Shaping a minibinder against a HEPN domain protein

The starting design is a helical minibinder of 94 residues that lays its third and fourth helices across a mostly helical face of its target, a HEPN domain-containing protein from Bacillota.

The target sequence is: MGVENLLQKSEDNFKTASWAERNNLYDAAVSRYYYSLYEKIIYISKKKGFYTKPPSGQDSHVFTINEFTNNLLSSLPPQEVAKLSPMFKLKRLRVDADYNEDRIDNKNEFNLAFKFYFNSINEVLDKLV

The starting binder is: MLFNLRGIVRKISLLEKLQSDDGDNVEEIIEEAEEEAKDDDDDDDEVEEYEFLRIVIKKGRKKGKSRKKQYVKYAKQIYRKEFDLQAKFEEELQ

Co-folded model of the target and the binder:
């Protein structure tokens, strides 16, 4: 019941990111697209029964992504597992989008550096929802 | 946001070494690549990717050497596609 709200939050973040992308607000788009993936990872982890709360003193995003992957290694084809590793690149790009003084103002750079990997990861996650 | 072709080449080189390794040197190969990545200004997320790779490669060996080889094959294809797209984009900016 409450876990389905997390999937809804992921979808809301996706819609927000899509709006930001259409309005050339690429830093906001990166941030919202990333969180749509992160929330979907938590949703899948909880729904499948292997979510673990990140220990204090650790990067909660890194811990959560690694636990997700570790628990799904045997059930995902290697082709799909290979698509997940760029999630850490997207995490770094999200931190940069939120806090770096440089702005993302080039659509092609956004598409090639972020959106390419986002689409690949989101496709994997959507199969597991 | 800047493209990182050097980082992509390093990831491809790492995967090629893992592809030719029969499992005895996985940690040494990953550690060497991780150390090299720390000297590059743009590689913070590559450190975290090395732990992801440890999970996939080490747990994949429990399921058989074929899964490691398939993972490495498909991961290389992804990074090669990224390299080609970014190189073409940079060429067009000239």
């Amino acid at each position: 019941m409450g876990v389905e709200n997390l999937l809804q939050k992921s979808e809301d973040n996706f819609k927000t990111a899509s709006w930001a992308e259409r309005n050339n607000l690429y830093d906001a788009a990166v941030s919202r697209y990333y969180y749509s993936l992160y929330e979907k990872i938590i949703y899948i982890s909880k729904k499948k029964g292997f979510y673990t709360k990140p220990p204090s003193g650790q990067d909660s995003h890194v811990f959560t992504i690694n636990e997700f992957t570790n628990n799904l290694l045997s059930s995902l084809p290697p082709q799909e597992v290979a698509k997940l590793s760029p999630m850490f690149k997207l995490k770094r790009l999200r931190v940069d989008a939120d806090y770096n003084e440089d702005r993302i103002d080039n659509k092609n750079e956004f598409n090639l550096a972020f959106k390419f990997y986002f689409n690949s990861i989101n496709e994997v996650l959507d199969k597991l929802v | 946001m800047l493209f990182n072709l050097r980082g992509i080449v390093r990831k491809i080189s790492l995967l090629e070494k893992l592809q030719s390794d029969d499992g005895d040197n996985v940690e040494e190969i990953i550690e060497e690549a991780e150390e090299e990545a720390k000297d590059d200004d743009d590689d913070d997320d590559e450190v975290e990717e090395y732990e992801f790779l440890r999970i996939v490669i080490k747990k994949g060996r429990k399921k058989g050497k074929s899964r490691k080889k398939q993972y490495v094959k498909y991961a290389k294809q992804i990074y090669r596609k990224e390299f080609d797209l970014q190189a073409k984009f940079e060429e067009e900016l000239q």

On binder helix 3, F52 sits among target T69, L84, S85 and F88. Helix 4 runs from target P78 toward L112 and F116, and the binder's N-terminal loop rests against target E109. All structures and binding outcomes here are predictions, untested by experiment. Each design is made from the parent sequence, meaning the best one so far, and edits always refer to the binder.

If R67V and Y71L are applied, predicted binding stays flat. Valine gives up the arginine's hydrogen bonds to the backbone of target L73 and L76, while leucine keeps target V81 and trades A82 for P78. Those hydrogen bonds appear dispensable, and the parent sequence is unchanged.

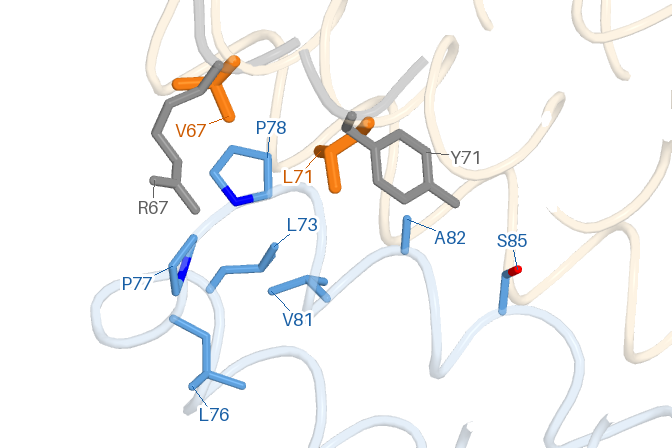
Y71L and R67V near target L73, L76, P78 and V81, with old side chains in gray, new ones in orange and target residues in blue. Here and below, any dashes link polar atoms that lie close in one sampled model; the discussion ignores those that don't recur across predictions.

The I55N and E82N pair greatly helps predicted binding. Position 55 withdraws from target N66 and only grazes N70 and L73. Position 82 loses its salt bridge to target K89 but keeps its hydrogen bond to Y117, adds one to the L112 backbone and lies against F116. A neutral amide can donate a hydrogen bond where a carboxylate cannot, which may suit this patch, though neither edit is tested alone. Both enter the parent sequence.

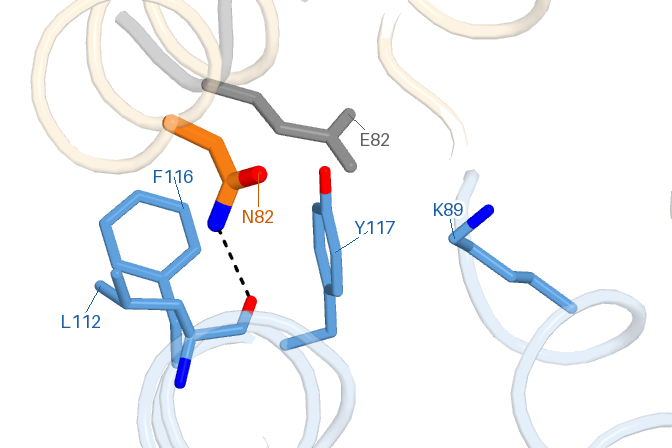
E82N among target K89, L112, F116 and Y117.

Put simply, N25E, R67Y, Q70E and Y74S are predicted to make the binder stick more tightly. Tyrosine 67 drops the arginine's backbone hydrogen bonds but stays against target P78, and aromatic rings often pair well with proline. Glutamate 70 adds a hydrogen bond to target Q79, while serine 74 still touches Q79 without the bond that tyrosine made in the parent. Position 25 has no lasting contact. All four edits are carried forward and share the credit.

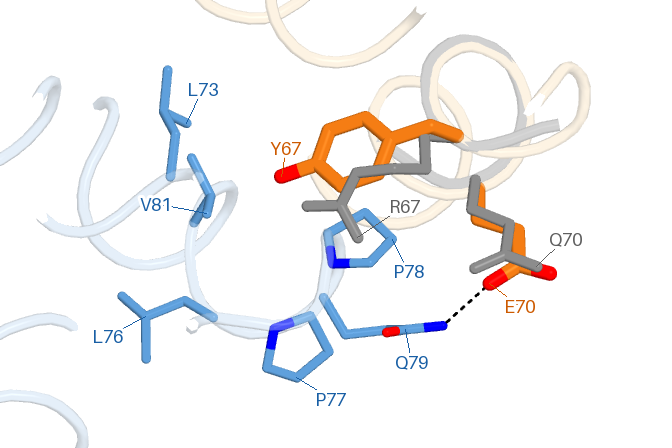
R67Y and Q70E beside target L73, L76, P78 and Q79.

With D43G and S74R, binding is expected to fall steeply. In the parent, the backbone of binder D43 hydrogen bonds to target R92, and binder S74 touches target Q79. The variant cannot be placed reliably, so its contacts offer no explanation. A looser loop or an awkward long cation is only a guess, and both edits are dropped.

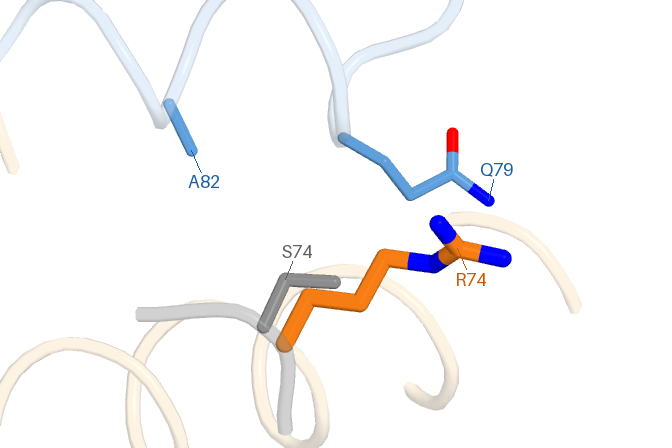
S74R next to target Q79 and A82.

The D45T and F52L change badly hurts predicted binding. Threonine broadens the loop's contact from target R92 to include F88 and K89. Leucine, however, reaches only target S85 and F88, letting go of T69, V81 and L84. The likely cost is an underfilled site where the ring used to sit, and the parent sequence stands.

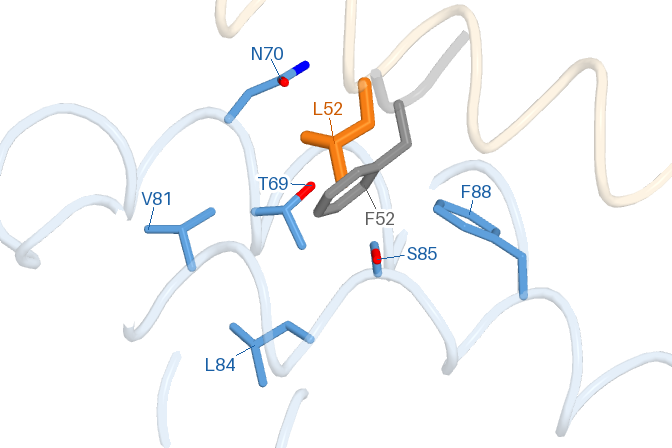
F52L among target T69, V81, L84, S85 and F88.

K59P and Y67L make the modelled binder stick much less tightly. Leucine still meets target P78, but proline loses the lysine's contact with target L73, and binder K63 loses its hydrogen bond to that residue's backbone. Proline lacks the amide hydrogen a helix relies on, so a disturbed helix 3 is a plausible cause. Neither edit is kept.

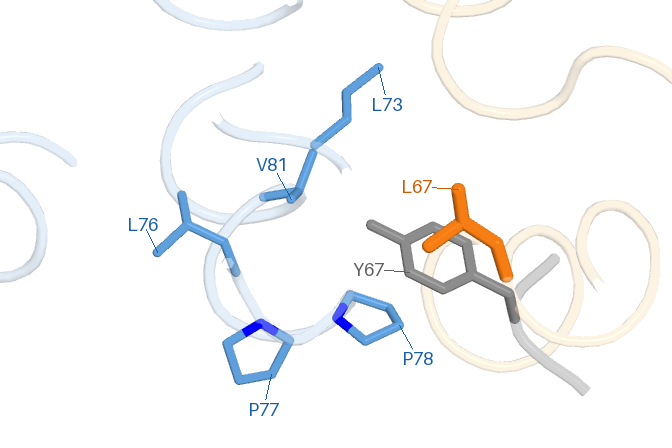
Y67L near target L73, L76, P78 and V81.

If D43L, E48R, N55F and F89M are applied, predicted binding goes down. Position 43 loses its backbone hydrogen bond to target R92. Arginine 48 still lies on target V62 and F88, methionine 89 keeps target N108 and L112, and phenylalanine 55 settles against target N70 and L73. With packing largely preserved, removing acids near the target's basic K91 and R92 may be the cost. The design is set aside.

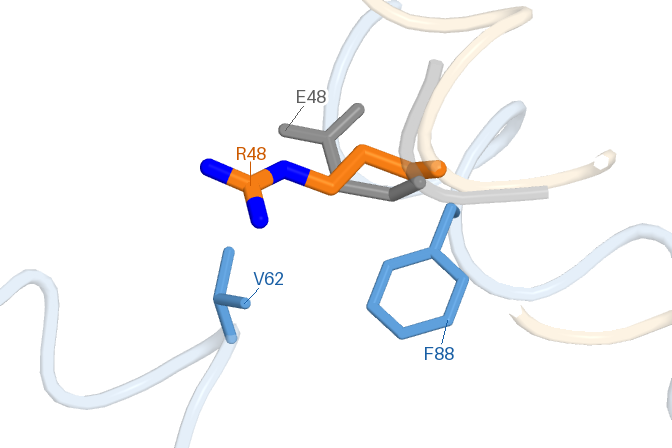
E48R against target V62 and F88.

The K11I and Y71F change helps predicted binding. Binder K11 sat close to target K89, and isoleucine removes that pairing of positive charges without making a steady contact of its own. Phenylalanine covers target V81 and A82 as tyrosine did, minus a hydroxyl that this nonpolar spot may not need. Elsewhere, binder E49 gains a salt bridge to target R92, and binder Y79 bonds to the backbone of target S85. Either edit could be responsible, and both join the parent sequence.

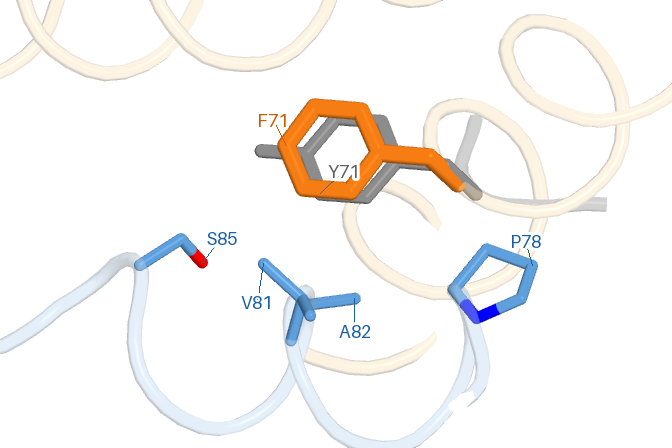
Y71F beside target P78, V81, A82 and S85.

In short, E48R and V56F are predicted to loosen the binder's hold greatly. Arginine ends the like-charge approach to target D59 but forfeits the salt bridge to K91, and binder D44 and E49 lose their bridges to target R92. Phenylalanine adds target L73 to the valine's contact with V81. A cation may upset the charge network, or the larger ring may displace helix 3. The parent sequence remains.

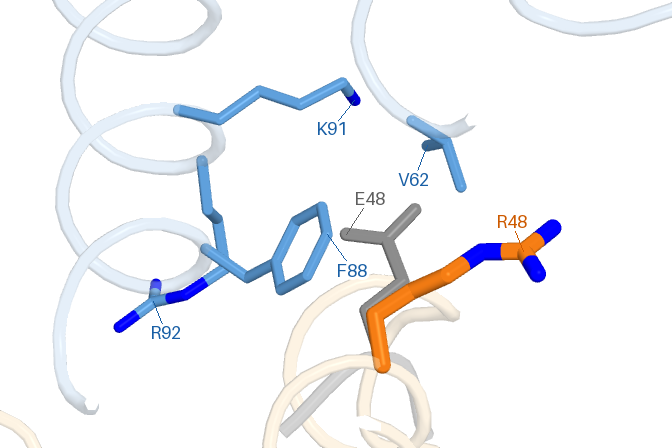
E48R with target V62, F88, K91 and R92.

With S13Q and Y79F, binding is expected to stay level. Position 13 has no regular partner on the target before or after. Phenylalanine loses the hydrogen bond to the backbone of target S85 but lies against S85, P86 and Y117, suggesting that the hydroxyl is optional. Neither edit is adopted.

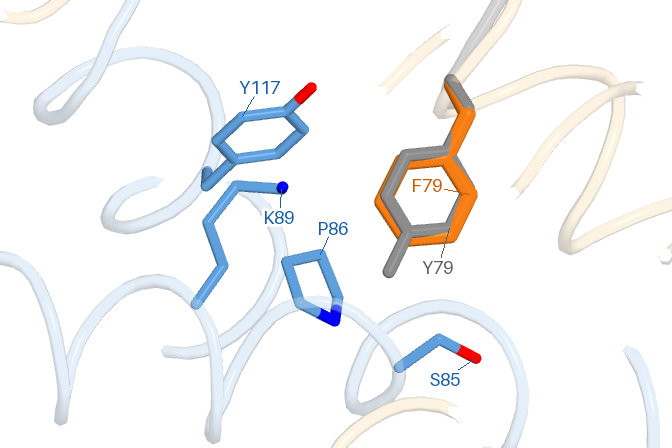
Y79F among target S85, P86, K89 and Y117.

The F3I and E28K change is neutral for predicted binding. Isoleucine keeps target E109 and picks up L112, while leaving L93, I104 and A113. Position 28 stays off the interface. The N-terminal loop seems able to settle in more than one way, and the parent sequence is retained.

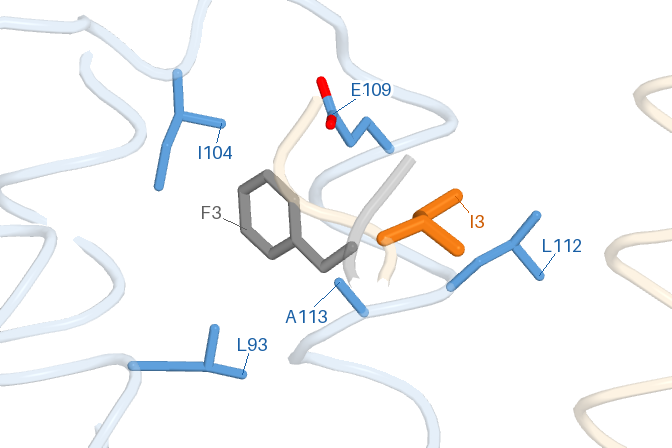
F3I near target L93, I104, E109, L112 and A113.

F52H, Y67R, S74N and N82Q make the binder stick far less tightly in the prediction. Histidine hydrogen bonds to target S85 but loses L84, and glutamine keeps the bond to the target L112 backbone but loses the one to Y117. Arginine restores the backbone bonds to target L73 and L76, and asparagine still touches Q79. The salt bridges to target R92 also disappear. A polar ring in a largely nonpolar site is one suspect among several, and the design is discarded.

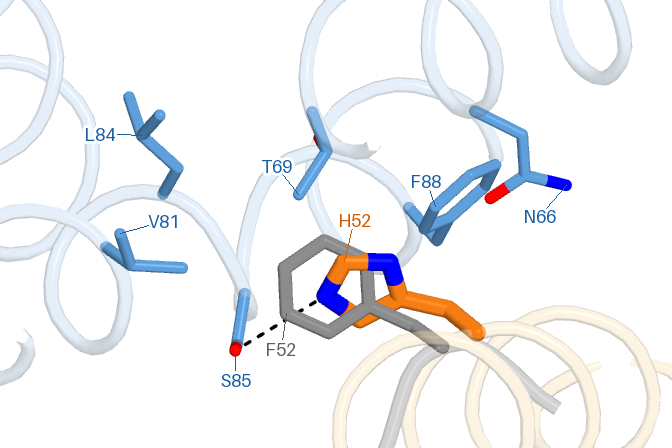
F52H among target T69, L84, S85 and F88.

If M1F, E49Q, F52Y and F89W are applied, predicted binding drops sharply. No dependable arrangement of the complex emerges, so we can reason only from the parent. Glutamine removes the charge that paired with target R92, tyrosine adds a hydroxyl to the ring beside target L84 and F88, and the other edits add bulk near target E109, N108 and L112. Any of these might contribute, and none is kept.

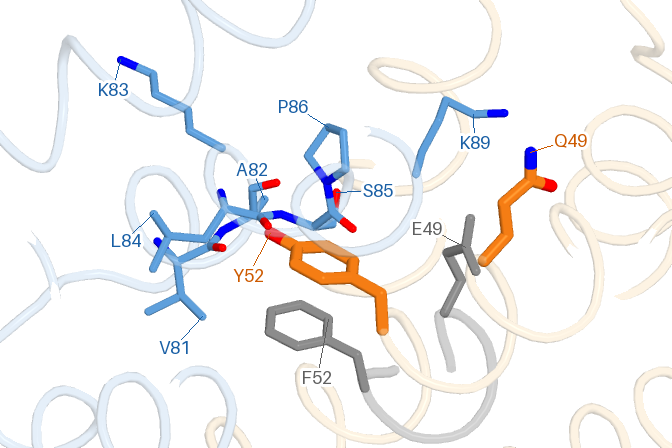
F52Y and E49Q, laid onto the parent's pose, near target V81, L84, S85 and K89.

The E48Y and A75L pair makes little difference to predicted binding. Tyrosine keeps target V62 and F88, shedding both the bridge to K91 and the repulsion from D59. Leucine rests more fully on target A82 and S85 than alanine did. The bridges to target R92 are lost, but binder D45 takes over target K91, so gains and losses may cancel. Position 48 evidently need not be acidic in this setting. The parent sequence does not change.

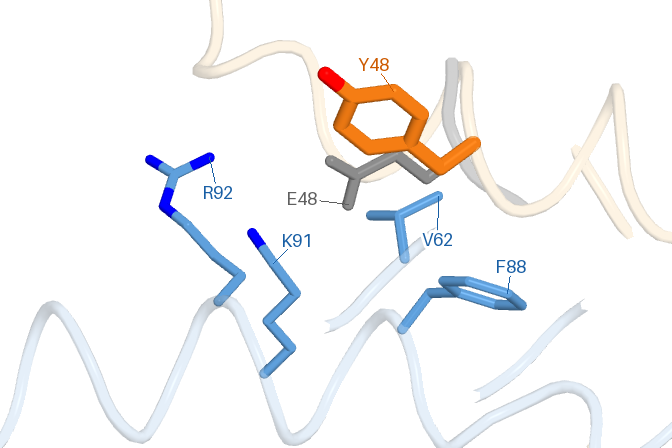
E48Y with target V62, F88, K91 and R92.

Put simply, E46L and F71N are predicted to make the binder hold on much more weakly. Position 46 only brushes target R92 in either form. Asparagine leaves target V81 and A82 for P78, bonding to its backbone. Since tyrosine, leucine and phenylalanine at position 71 all covered target V81, losing that nonpolar cover is a reasonable explanation. The edits are left behind.

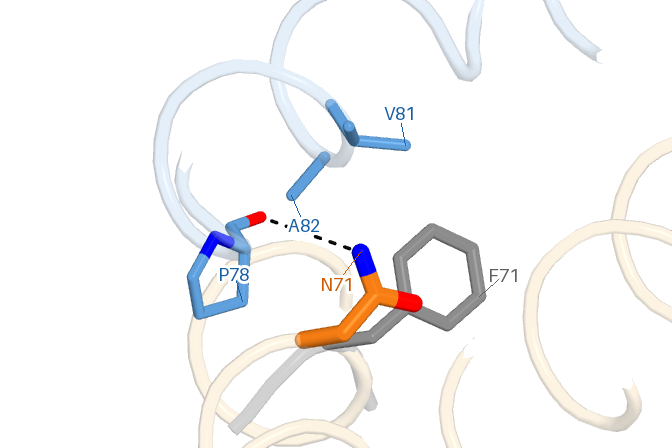
F71N beside target P78, V81 and A82.

With E70I, Y79F, L85Q and F89L, binding is expected to go far down. The variant's placement is too uncertain to read contacts from. In the parent, binder E70 bonds to target Q79, while binder L85 and F89 together cover target N108, L112 and F116. Y79F was tolerated earlier, so suspicion falls on the other edits, perhaps especially a polar glutamine facing nonpolar residues. The parent sequence carries on.

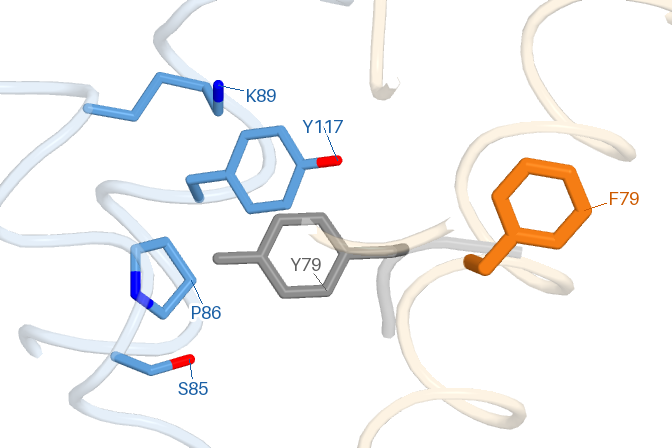
Y79F near target S85, P86, K89 and Y117.

The combination of F3Y, F52I, A75Y and Q86A severely hurts predicted binding. Tyrosine 3 shifts onto target L112 while keeping A113, tyrosine 75 spreads over target A82, S85 and P86, and alanine 86 keeps target L112. Of the ring's former partners, isoleucine 52 retains only target F88, and hydrogen bonds to target N70, Q79 and S85 vanish elsewhere. The resemblance to F52L again suggests an underfilled site. Nothing is carried forward.

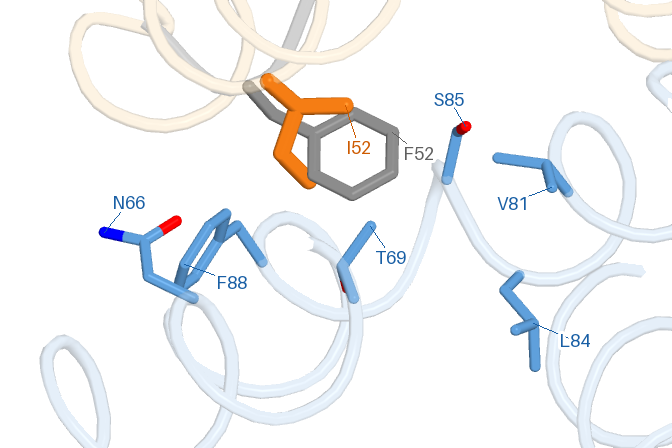
F52I among target T69, L84, S85 and F88.

M1G and K59N leave the modelled binder sticking about as before. Glycine nearly loses touch with target E109, although binder L2 moves against it. Asparagine gives up target L73 and hydrogen bonds to N70. Lysine therefore seems replaceable at position 59, which fits the idea that proline troubled the backbone. The parent sequence is kept.

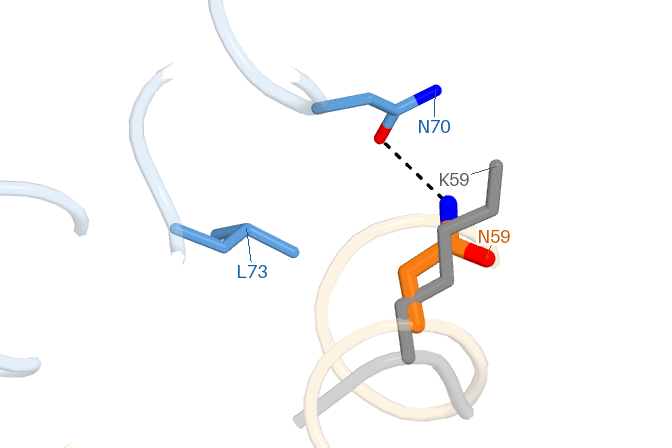
K59N next to target N70 and L73.

If D45P and V56I are applied, predicted binding stays flat. Proline, here in a loop, just skims target R92. Isoleucine extends the valine's contact with target V81 to T69 and L73, a reminder that added contact need not bring a gain. Neither edit is taken up.

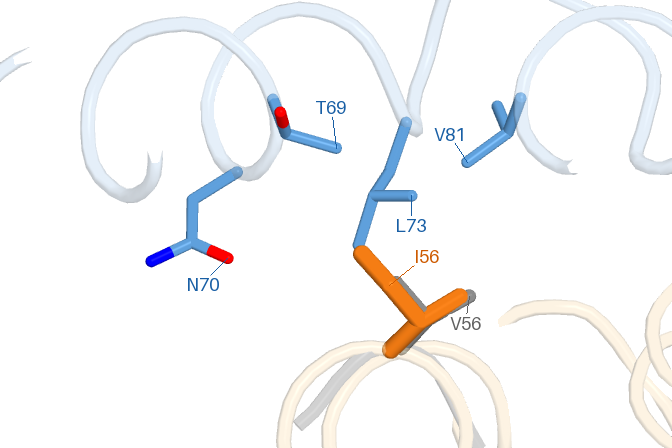
V56I among target T69, N70, L73 and V81.

The best design overall carries K11I, N25E, I55N, R67Y, Q70E, Y71F, Y74S and E82N. It is predicted to bind far better than the start, and its interface is modelled with confidence.

Its sequence is: MLFNLRGIVRIISLLEKLQSDDGDEVEEIIEEAEEEAKDDDDDDDEVEEYEFLRNVIKKGRKKGKSYKKEFVKSAKQIYRKNFDLQAKFEEELQ

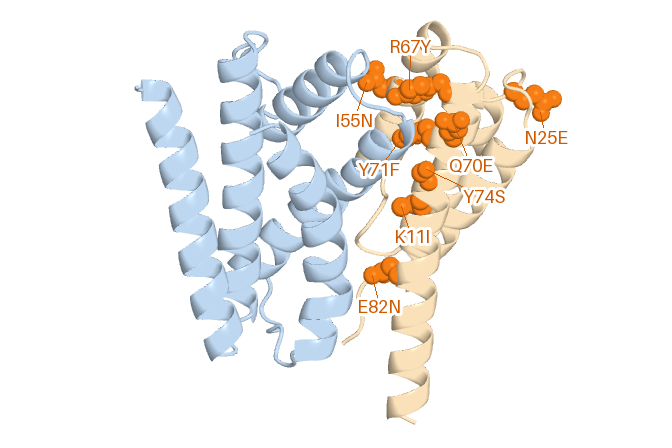
The whole final complex, with the target in pale blue, the binder in pale orange and side chains that differ from the start as orange spheres.

Against this target, the predictions favor a nonpolar center. Binder position 52 does best with phenylalanine against target T69, L84, S85 and F88. Every design that replaces it fares far worse, although each carries other edits too. Position 71 favors a hydrophobic side chain over target V81, and position 79 accepts either tyrosine or phenylalanine. Further along helix 4, the best design holds the target's L112, F116 and Y117 patch with a short amide at 82 and nonpolar residues at 85 and 89.

Around that center, the predictions favor binder Y67, E70 and S74 as a group near target P78 and Q79, binder N55 near target N70, and acids such as binder D44 and E49 facing target R92. Binder positions 1, 3 and 59 allow some freedom. The predictions argue against positive charge near target K89, K91 and R92, proline within helix 3, and smaller or more polar side chains at binder position 52.